# Single Mutations in a Minibinder Against a Roseovarius Phage Tail Assembly Chaperone

The target was the phage tail assembly chaperone protein (E, or 41 or 14) from Roseovarius, or possibly one domain of it.

Target sequence: MFKIDQTPTFTHRVEIKVPANGGHELQDMQVTFRVLPDEEIEAFDMRTSRGEREFLAAAVVGFDDVEDEKGVALPYSHALRDRLIGLAYVRVAMINAYYAALMGKRVKN

Starting binder sequence: QESQEEEDLELFYAAAGLLRPGSRERYERRLERLEELYEEYDDNPGDEELANEINYLIYEAFVHVMRAERERERERERERQ

Modelled complex:
Amino acid sequence: MFKIDQTPTFTHRVEIKVPANGGHELQDMQVTFRVLPDEEIEAFDMRTSRGEREFLAAAVVGFDDVEDEKGVALPYSHALRDRLIGLAYVRVAMINAYYAALMGKRVKN
Amino acid sequence: QESQEEEDLELFYAAAGLLRPGSRERYERRLERLEELYEEYDDNPGDEELANEINYLIYEAFVHVMRAERERERERERERQ
Repeated sequence: MFKIDQTPTFTHRVEIKVPANGGHELQDMQVTFRVLPDEEIEAFDMRTSRGEREFLAAAVVGFDDVEDEKGVALPYSHALRDRLIGLAYVRVAMINAYYAALMGKRVKN
Repeated sequence: QESQEEEDLELFYAAAGLLRPGSRERYERRLERLEELYEEYDDNPGDEELANEINYLIYEAFVHVMRAERERERERERERQ
């Protein structure tokens, strides 16, 4: 018997502070994340850039609104994902969006 | 309509609100630290050490709430049995 992974997903806007000219430029993308089991979340070493990249490689299953420098849309691929999560300013934005989304409903009353 | 920083601060307040009152003061100190880190990060965007520290505080708050909720559910199961 073959069983396909049925892990829930959600899509969330990710606001990225891209370094620019002594400050930053705000850019947005849409990221689709998997809801990882508690045990997997606890297993990543989130004090390190390696642990952050491993977490995001497991959690990120799609994105949208990503373009090259000429404004041409770049579709999701594992290679593009890995390139993006190699950047510290992308990782901080994605990780915070993930946890805020999972907890955010409770702070909006 | 809220910035990501505002969402992170609200997550921290929600986490503090789910904990016992004595723990709330500890999380309020961590919230002050998170605000300081965001100010420094705005001046140094892309700094990997600042990014990692911010990420860890948010992760730690989430894991703490997750564990507390799991323990409360285990208590309810024992009381039903």

All structures and changes in binding described here were computed, and none was measured.

## 1. Candidate Y56D

For Y56D, the predicted effect on binding was unfavorable compared with the parent, meaning the best design so far, here the starting binder. Y56, in the binder's third helix, had rested against target M46 and R47. The mutant had no reliable pose, but aspartate probably could not replace a broad ring lying along those long side chains, even with a charge complementary to arginine.

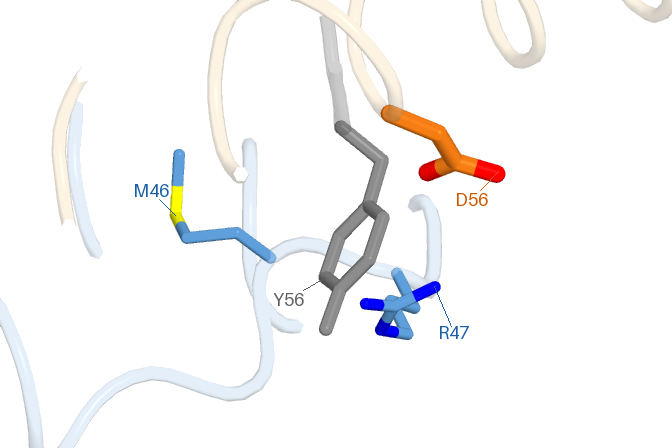
Y56D beside target M46 and R47, with the old side chain in gray, the new one in orange and target residues in blue, as in all close-ups. These views use one predicted model apiece and draw its polar contacts as dashes; a bond that most other predictions lack is treated as absent in the text.

## 2. Candidate F62P

F62P was predicted to be strongly destabilizing for binding. From the third helix, F62 had packed against a hydrophobic patch formed by target Y99, L102 and M103. The mutant could not be placed with confidence. Proline removes the aromatic ring and also interrupts helical hydrogen bonding, so either effect may have been responsible.

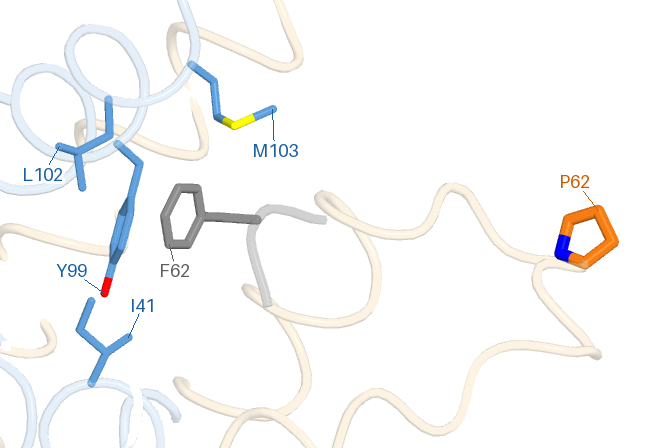
F62P laid onto the parent's pose, with target I41, Y99, L102 and M103.

## 3. Candidate M66W

With M66W, predicted binding weakened relative to the parent. One helical turn beyond F62, the flexible methionine had lain against target D38 and E42. No dependable pose emerged for the mutant, although a large, rigid indole may plausibly have been too bulky for this space.

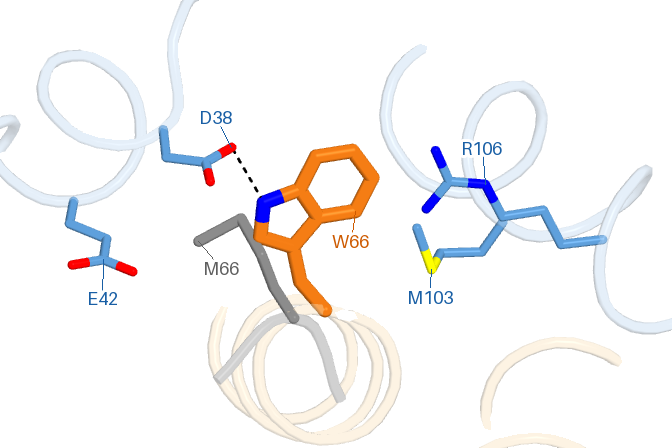
M66W with target D38, E42, M103 and R106.

## 4. Candidate M66H

When M66H was evaluated, the binder was predicted to bind about as strongly as the parent, which was retained. Histidine kept the packing against target D38 and added a hydrogen bond to it, but no longer touched E42. Elsewhere, contact with target N96 passed from binder Q4 to I58. A medium-sized polar ring apparently suited this acidic edge better than tryptophan had.

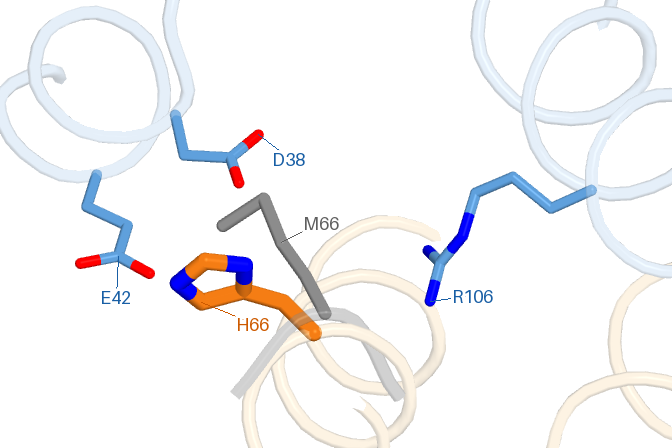
M66H with target D38, E42 and R106.

## 5. Candidate E69D

The computed effect of E69D on binding was essentially null, and the mutation was not kept. Late in the third helix, E69 had both packed against target R106 and formed a salt bridge with it. The shorter aspartate preserved only the bridge, while several contacts of the first helix were rearranged. Charge therefore seemed to matter more here than length.

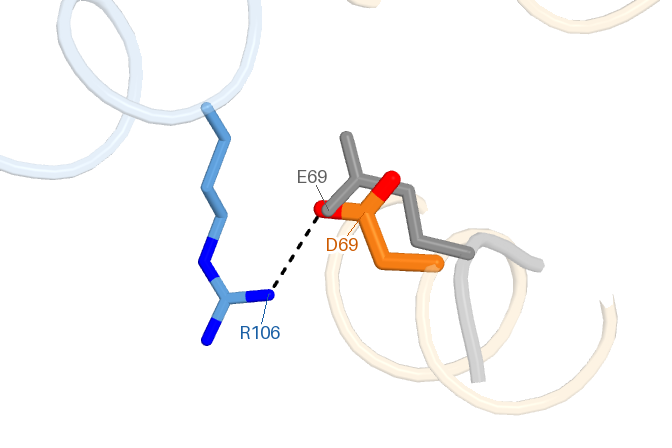
E69D beside target R106.

## 6. Candidate N55R

The change N55R was modelled as destabilizing for binding. N55, in the third helix, had hydrogen-bonded to target E52 and packed against E52, V92 and I95. Arginine formed a salt bridge with E52, but lost the I95 contact and brought its positive charge close to target R91.

Binder E48 also lost its hydrogen bond to target S49, and binder Y56 its packing on M46. Repulsion and disturbed neighbors probably outweighed the new bridge and some added contacts with target R13 and H24.

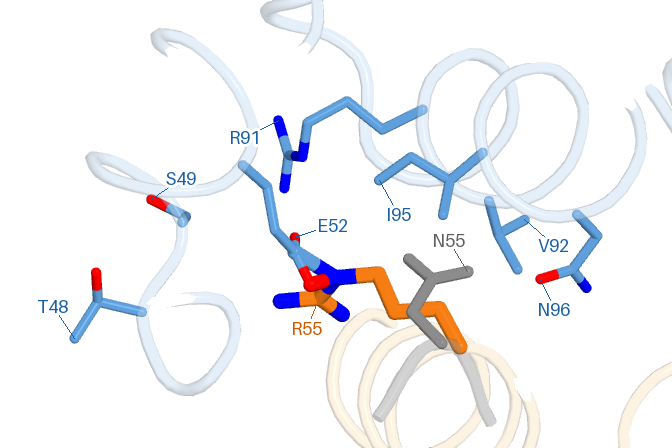
N55R among target T48, S49, E52, R91, V92, I95 and N96.

## 7. Candidate R67P

R67P left predicted binding weaker than the parent's. R67 had reached from the third helix to form a salt bridge with target E42. The mutant's pose was uncertain, and the loss of that charge could not be separated from proline's tendency to distort a helix.

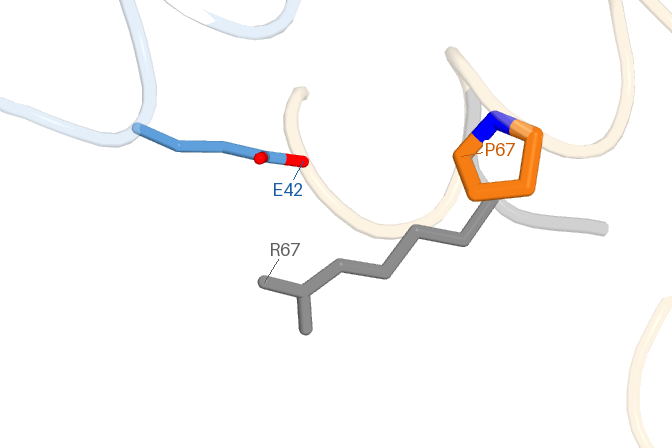
R67P beside target E42.

## 8. Candidate R70W

The binder carrying R70W was expected to bind more weakly than the parent. One turn beyond R67, R70 had formed salt bridges with target D38 and E42. No trustworthy pose was obtained with tryptophan, but a bulky, uncharged ring was presumably a poor substitute for a positive charge beside these carboxylates.

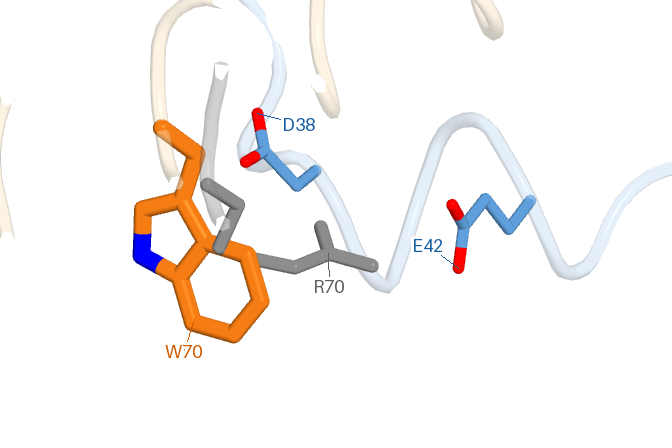
R70W with target D38 and E42.

## 9. Candidate Y41I

Y41I had no clear effect on predicted binding and was set aside. Binder Y41, in the second helix, had packed against target V92, which isoleucine only grazed. Meanwhile, binder D42 gained contact with target H24, and binder I58 with target N96. Either these gains compensated or the tyrosine's packing had contributed little.

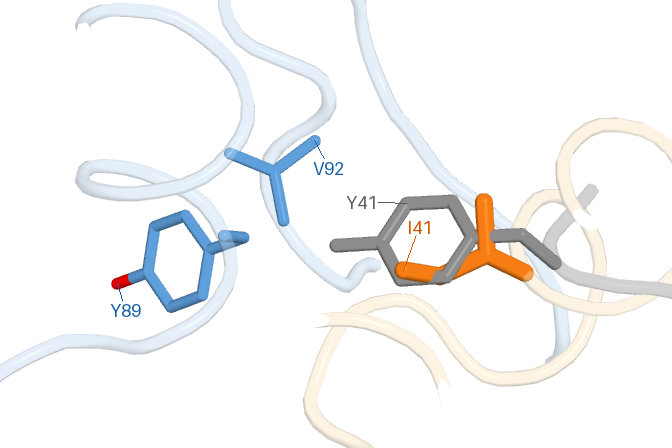
Binder mutation Y41I near target Y89 and V92.

## 10. Candidate R72Q

R72Q was predicted to be stabilizing for binding, and this candidate became the parent. Neither arginine nor glutamine at this position, late in the third helix, touched the target consistently. Binder I58 gained packing against target N96, but the same contact had appeared with the neutral M66H and Y41I. The contacts therefore did not explain the improvement.

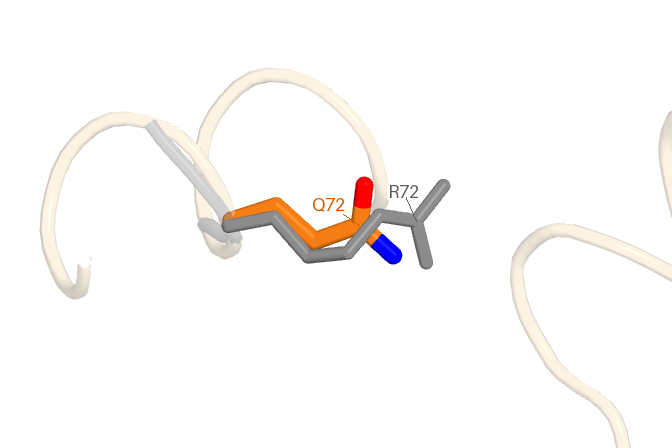
R72Q, with no target residue close enough to be drawn.

## 11. Candidate L9I

With L9I, computed binding was about unchanged relative to the new parent, so leucine stayed. L9, in the first helix, had only brushed target N96, and isoleucine made no lasting contact. Binder Q4 gained hydrogen bonds to the backbone of target E15 and A93, while binder N52 and Y59 lost contact with target S49 and I41, respectively. These shifts may have offset one another.

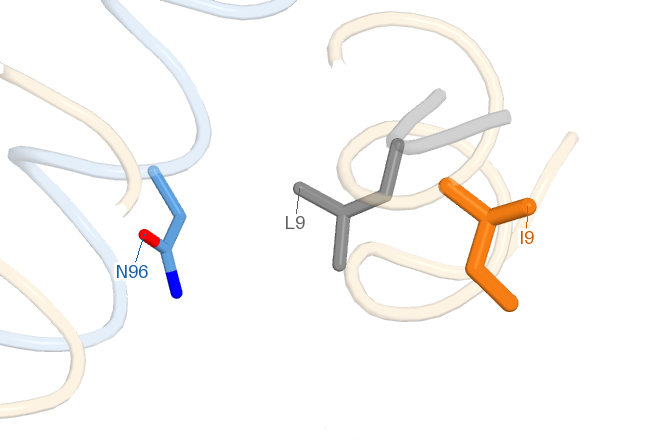
L9I near target N96.

## 12. Candidate P45D

On evaluation, the P45D binder was predicted to bind less strongly than the parent. P45, in the loop between the second and third helices, had packed against target P19 and H24. Aspartate retained only P19, and new contacts from binder N52 and Y59 did not make up the difference. A carboxylate may have been costly to shield from water against the nonpolar ring of P19.

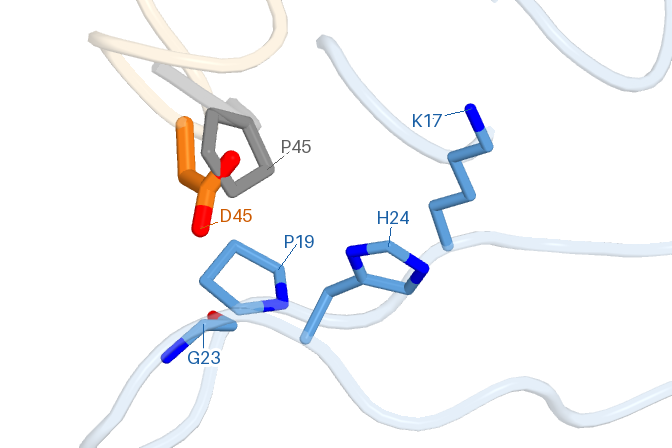
P45D with target K17, P19, G23 and H24.

## 13. Candidate D43E

For D43E, the modelled effect on binding was negligible, and the parent stood. Neither acidic residue at this second-helix position made sustained contact with the target. This was consistent with a position away from the interface, where a slightly longer side chain of the same charge changes little.

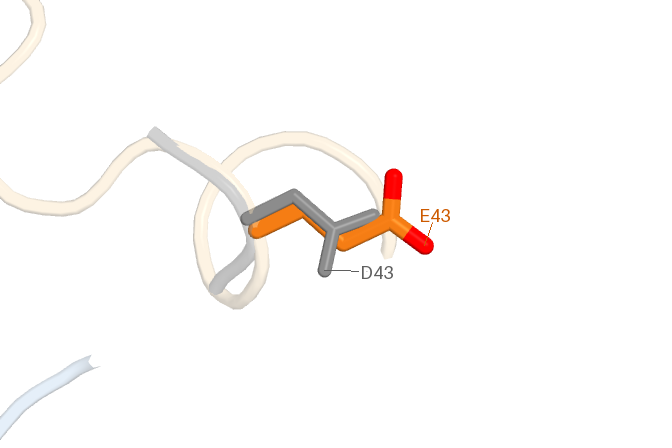
D43E, with no target residue near enough to be shown.

## 14. Candidate P45A

The change P45A was computed to be strongly stabilizing for binding, and it joined R72Q in the parent. Where proline had touched target P19 and H24, alanine packed against K17 and P19. Binder Q4 also gained hydrogen bonds to the backbone of target R13 and E15, and another from its own backbone to E15.

Both alanine and aspartate gave up the H24 contact, so its loss could not account for their opposite outcomes. More likely, a small, uncharged side chain without proline's backbone constraint let the loop settle against the target strand.

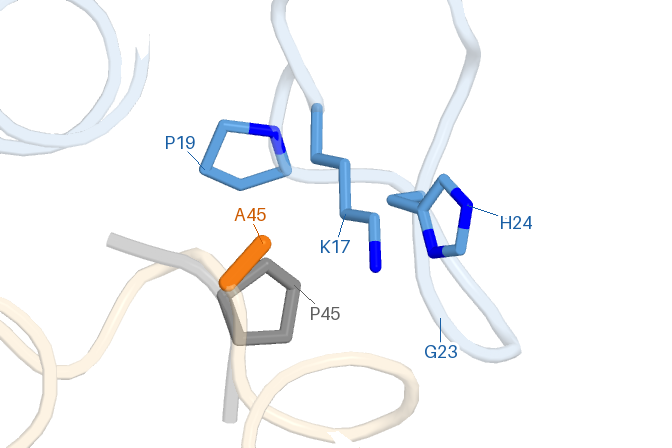
P45A with target K17, P19, G23 and H24.

## 15. Candidate M66T

Under M66T, predicted binding weakened greatly relative to the parent. Methionine now spanned target D38, E42 and R106, whereas threonine reached only D38, and binder Y59 lost its hydrogen bond to the backbone of target I41. Threonine is short, branched near the backbone and a poor helix former. Taken with the tryptophan and histidine results, this suggested that the position needed reach without excessive bulk.

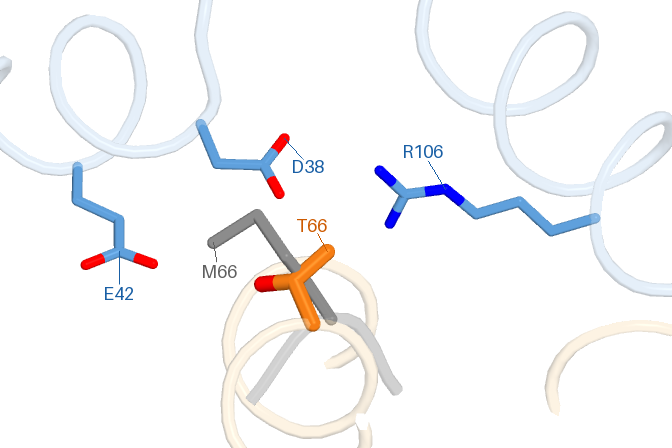
M66T with target D38, E42 and R106.

## 16. Candidate V63L

The V63L binder was expected to bind about as well as the parent and was not carried forward. V63, in the third helix, had made only glancing contact with target I41, and leucine was similarly marginal against I41 and E42. Binder Y59 added a hydrogen bond to the backbone of target F44, without evident benefit. This peripheral site appeared to accept either aliphatic residue.

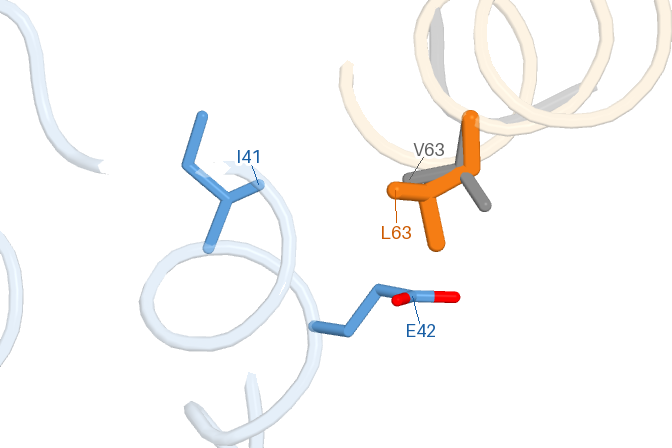
V63L near target I41 and E42.

## 17. Candidate E5D

The predicted effect of E5D on binding was close to null, leaving the parent in place. Near the start of the first helix, glutamate and aspartate each formed a salt bridge with target K17. As at binder position 69, a flexible basic partner could apparently accommodate the shorter acid.

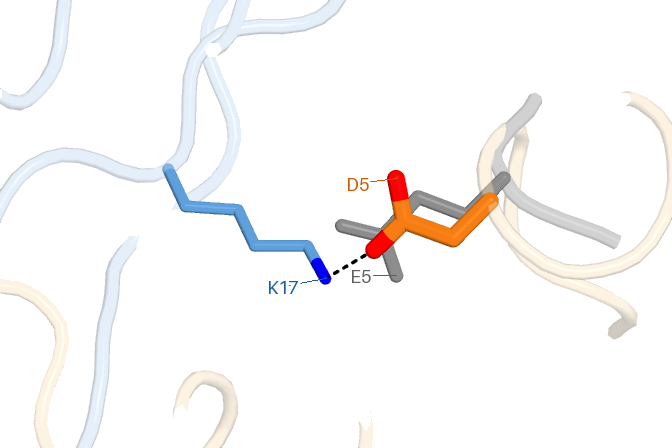
E5D beside target K17.

## 18. Candidate Y59N

Y59N was modelled as severely destabilizing for binding. From the third helix, Y59 had packed against target I41, M46 and Y99 and hydrogen-bonded to the I41 backbone. Asparagine still touched M46 and Y99, and formed a hydrogen bond to Y99, but lost I41, which binder M66 now contacted.

The first helix also lost binder Q4's hydrogen bonds to the target backbone and binder D8's packing on target A100. Tyrosine's ability to fill a hydrophobic space while reaching a backbone partner was probably more than a small amide could replace.

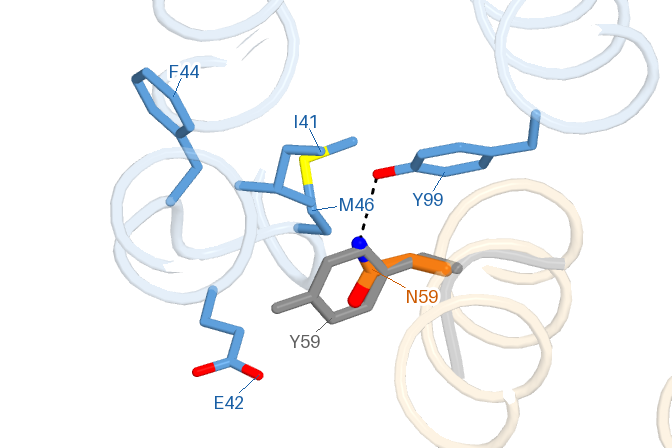
Y59N among target I41, E42, F44, M46 and Y99.

## 19. Candidate L18A

With L18A, predicted binding remained about level with the parent's, and the mutation was not adopted. L18, in the first helix, had packed against target R106, whereas alanine made no persistent contact. Binder Q4 also lost its hydrogen bonds to target R13 and E15. Both sets of contacts thus seemed dispensable, which cautioned against crediting Q4 for the gain from P45A.

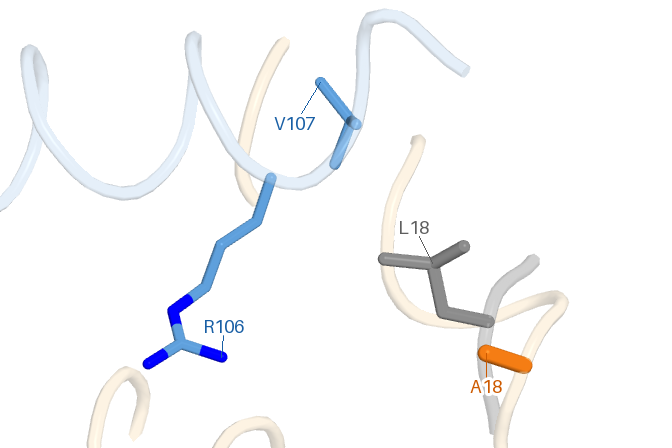
L18A near target R106 and V107.

## The final design and what the target favors

The best design overall was P45A+R72Q. It was predicted to bind far more strongly than the starting binder, and its interface was modelled with confidence.

Final binder sequence: QESQEEEDLELFYAAAGLLRPGSRERYERRLERLEELYEEYDDNAGDEELANEINYLIYEAFVHVMRAEREQERERERERQ

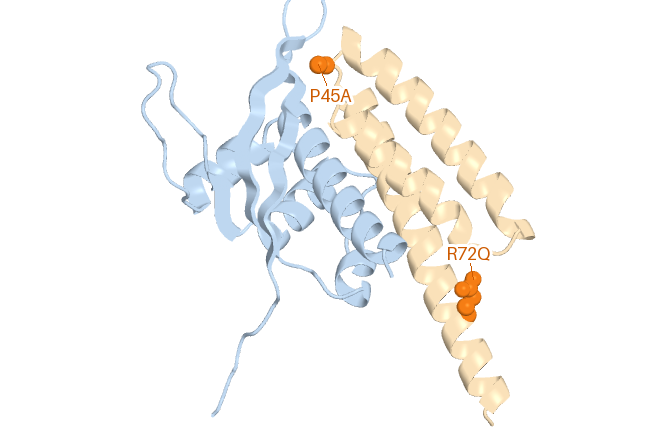
The final complex, with the target in pale blue, the binder in pale orange and the side chains changed by P45A+R72Q as orange spheres.

The predictions favored an interface carried mainly by the binder's third helix. Aromatic residues at binder positions 56, 59 and 62 covered target I41, M46, R47, Y99, L102 and M103, with Y59 also bonding to the target backbone. Position 55 favored compact, neutral asparagine over arginine beside target E52 and R91. Position 66 accepted methionine or, in the starting background, histidine.

Around this core, the predictions favored complementary charges: arginine at binder positions 67 and 70 facing the acidic patch of target D38 and E42, and either acid at positions 5 and 69 facing target K17 and R106. The largest predicted gain came from small, nonpolar alanine at loop position 45, against target K17 and P19. Glutamine at position 72 also helped, for reasons that remained unclear. Binder positions 9, 18, 41, 43 and 63 tolerated the substitutions tried.

The predictions disfavored proline within the third helix, short polar replacements for the interface tyrosines, positive charge close to target R91, aspartate at binder position 45, tryptophan at 66 or 70, and threonine at 66.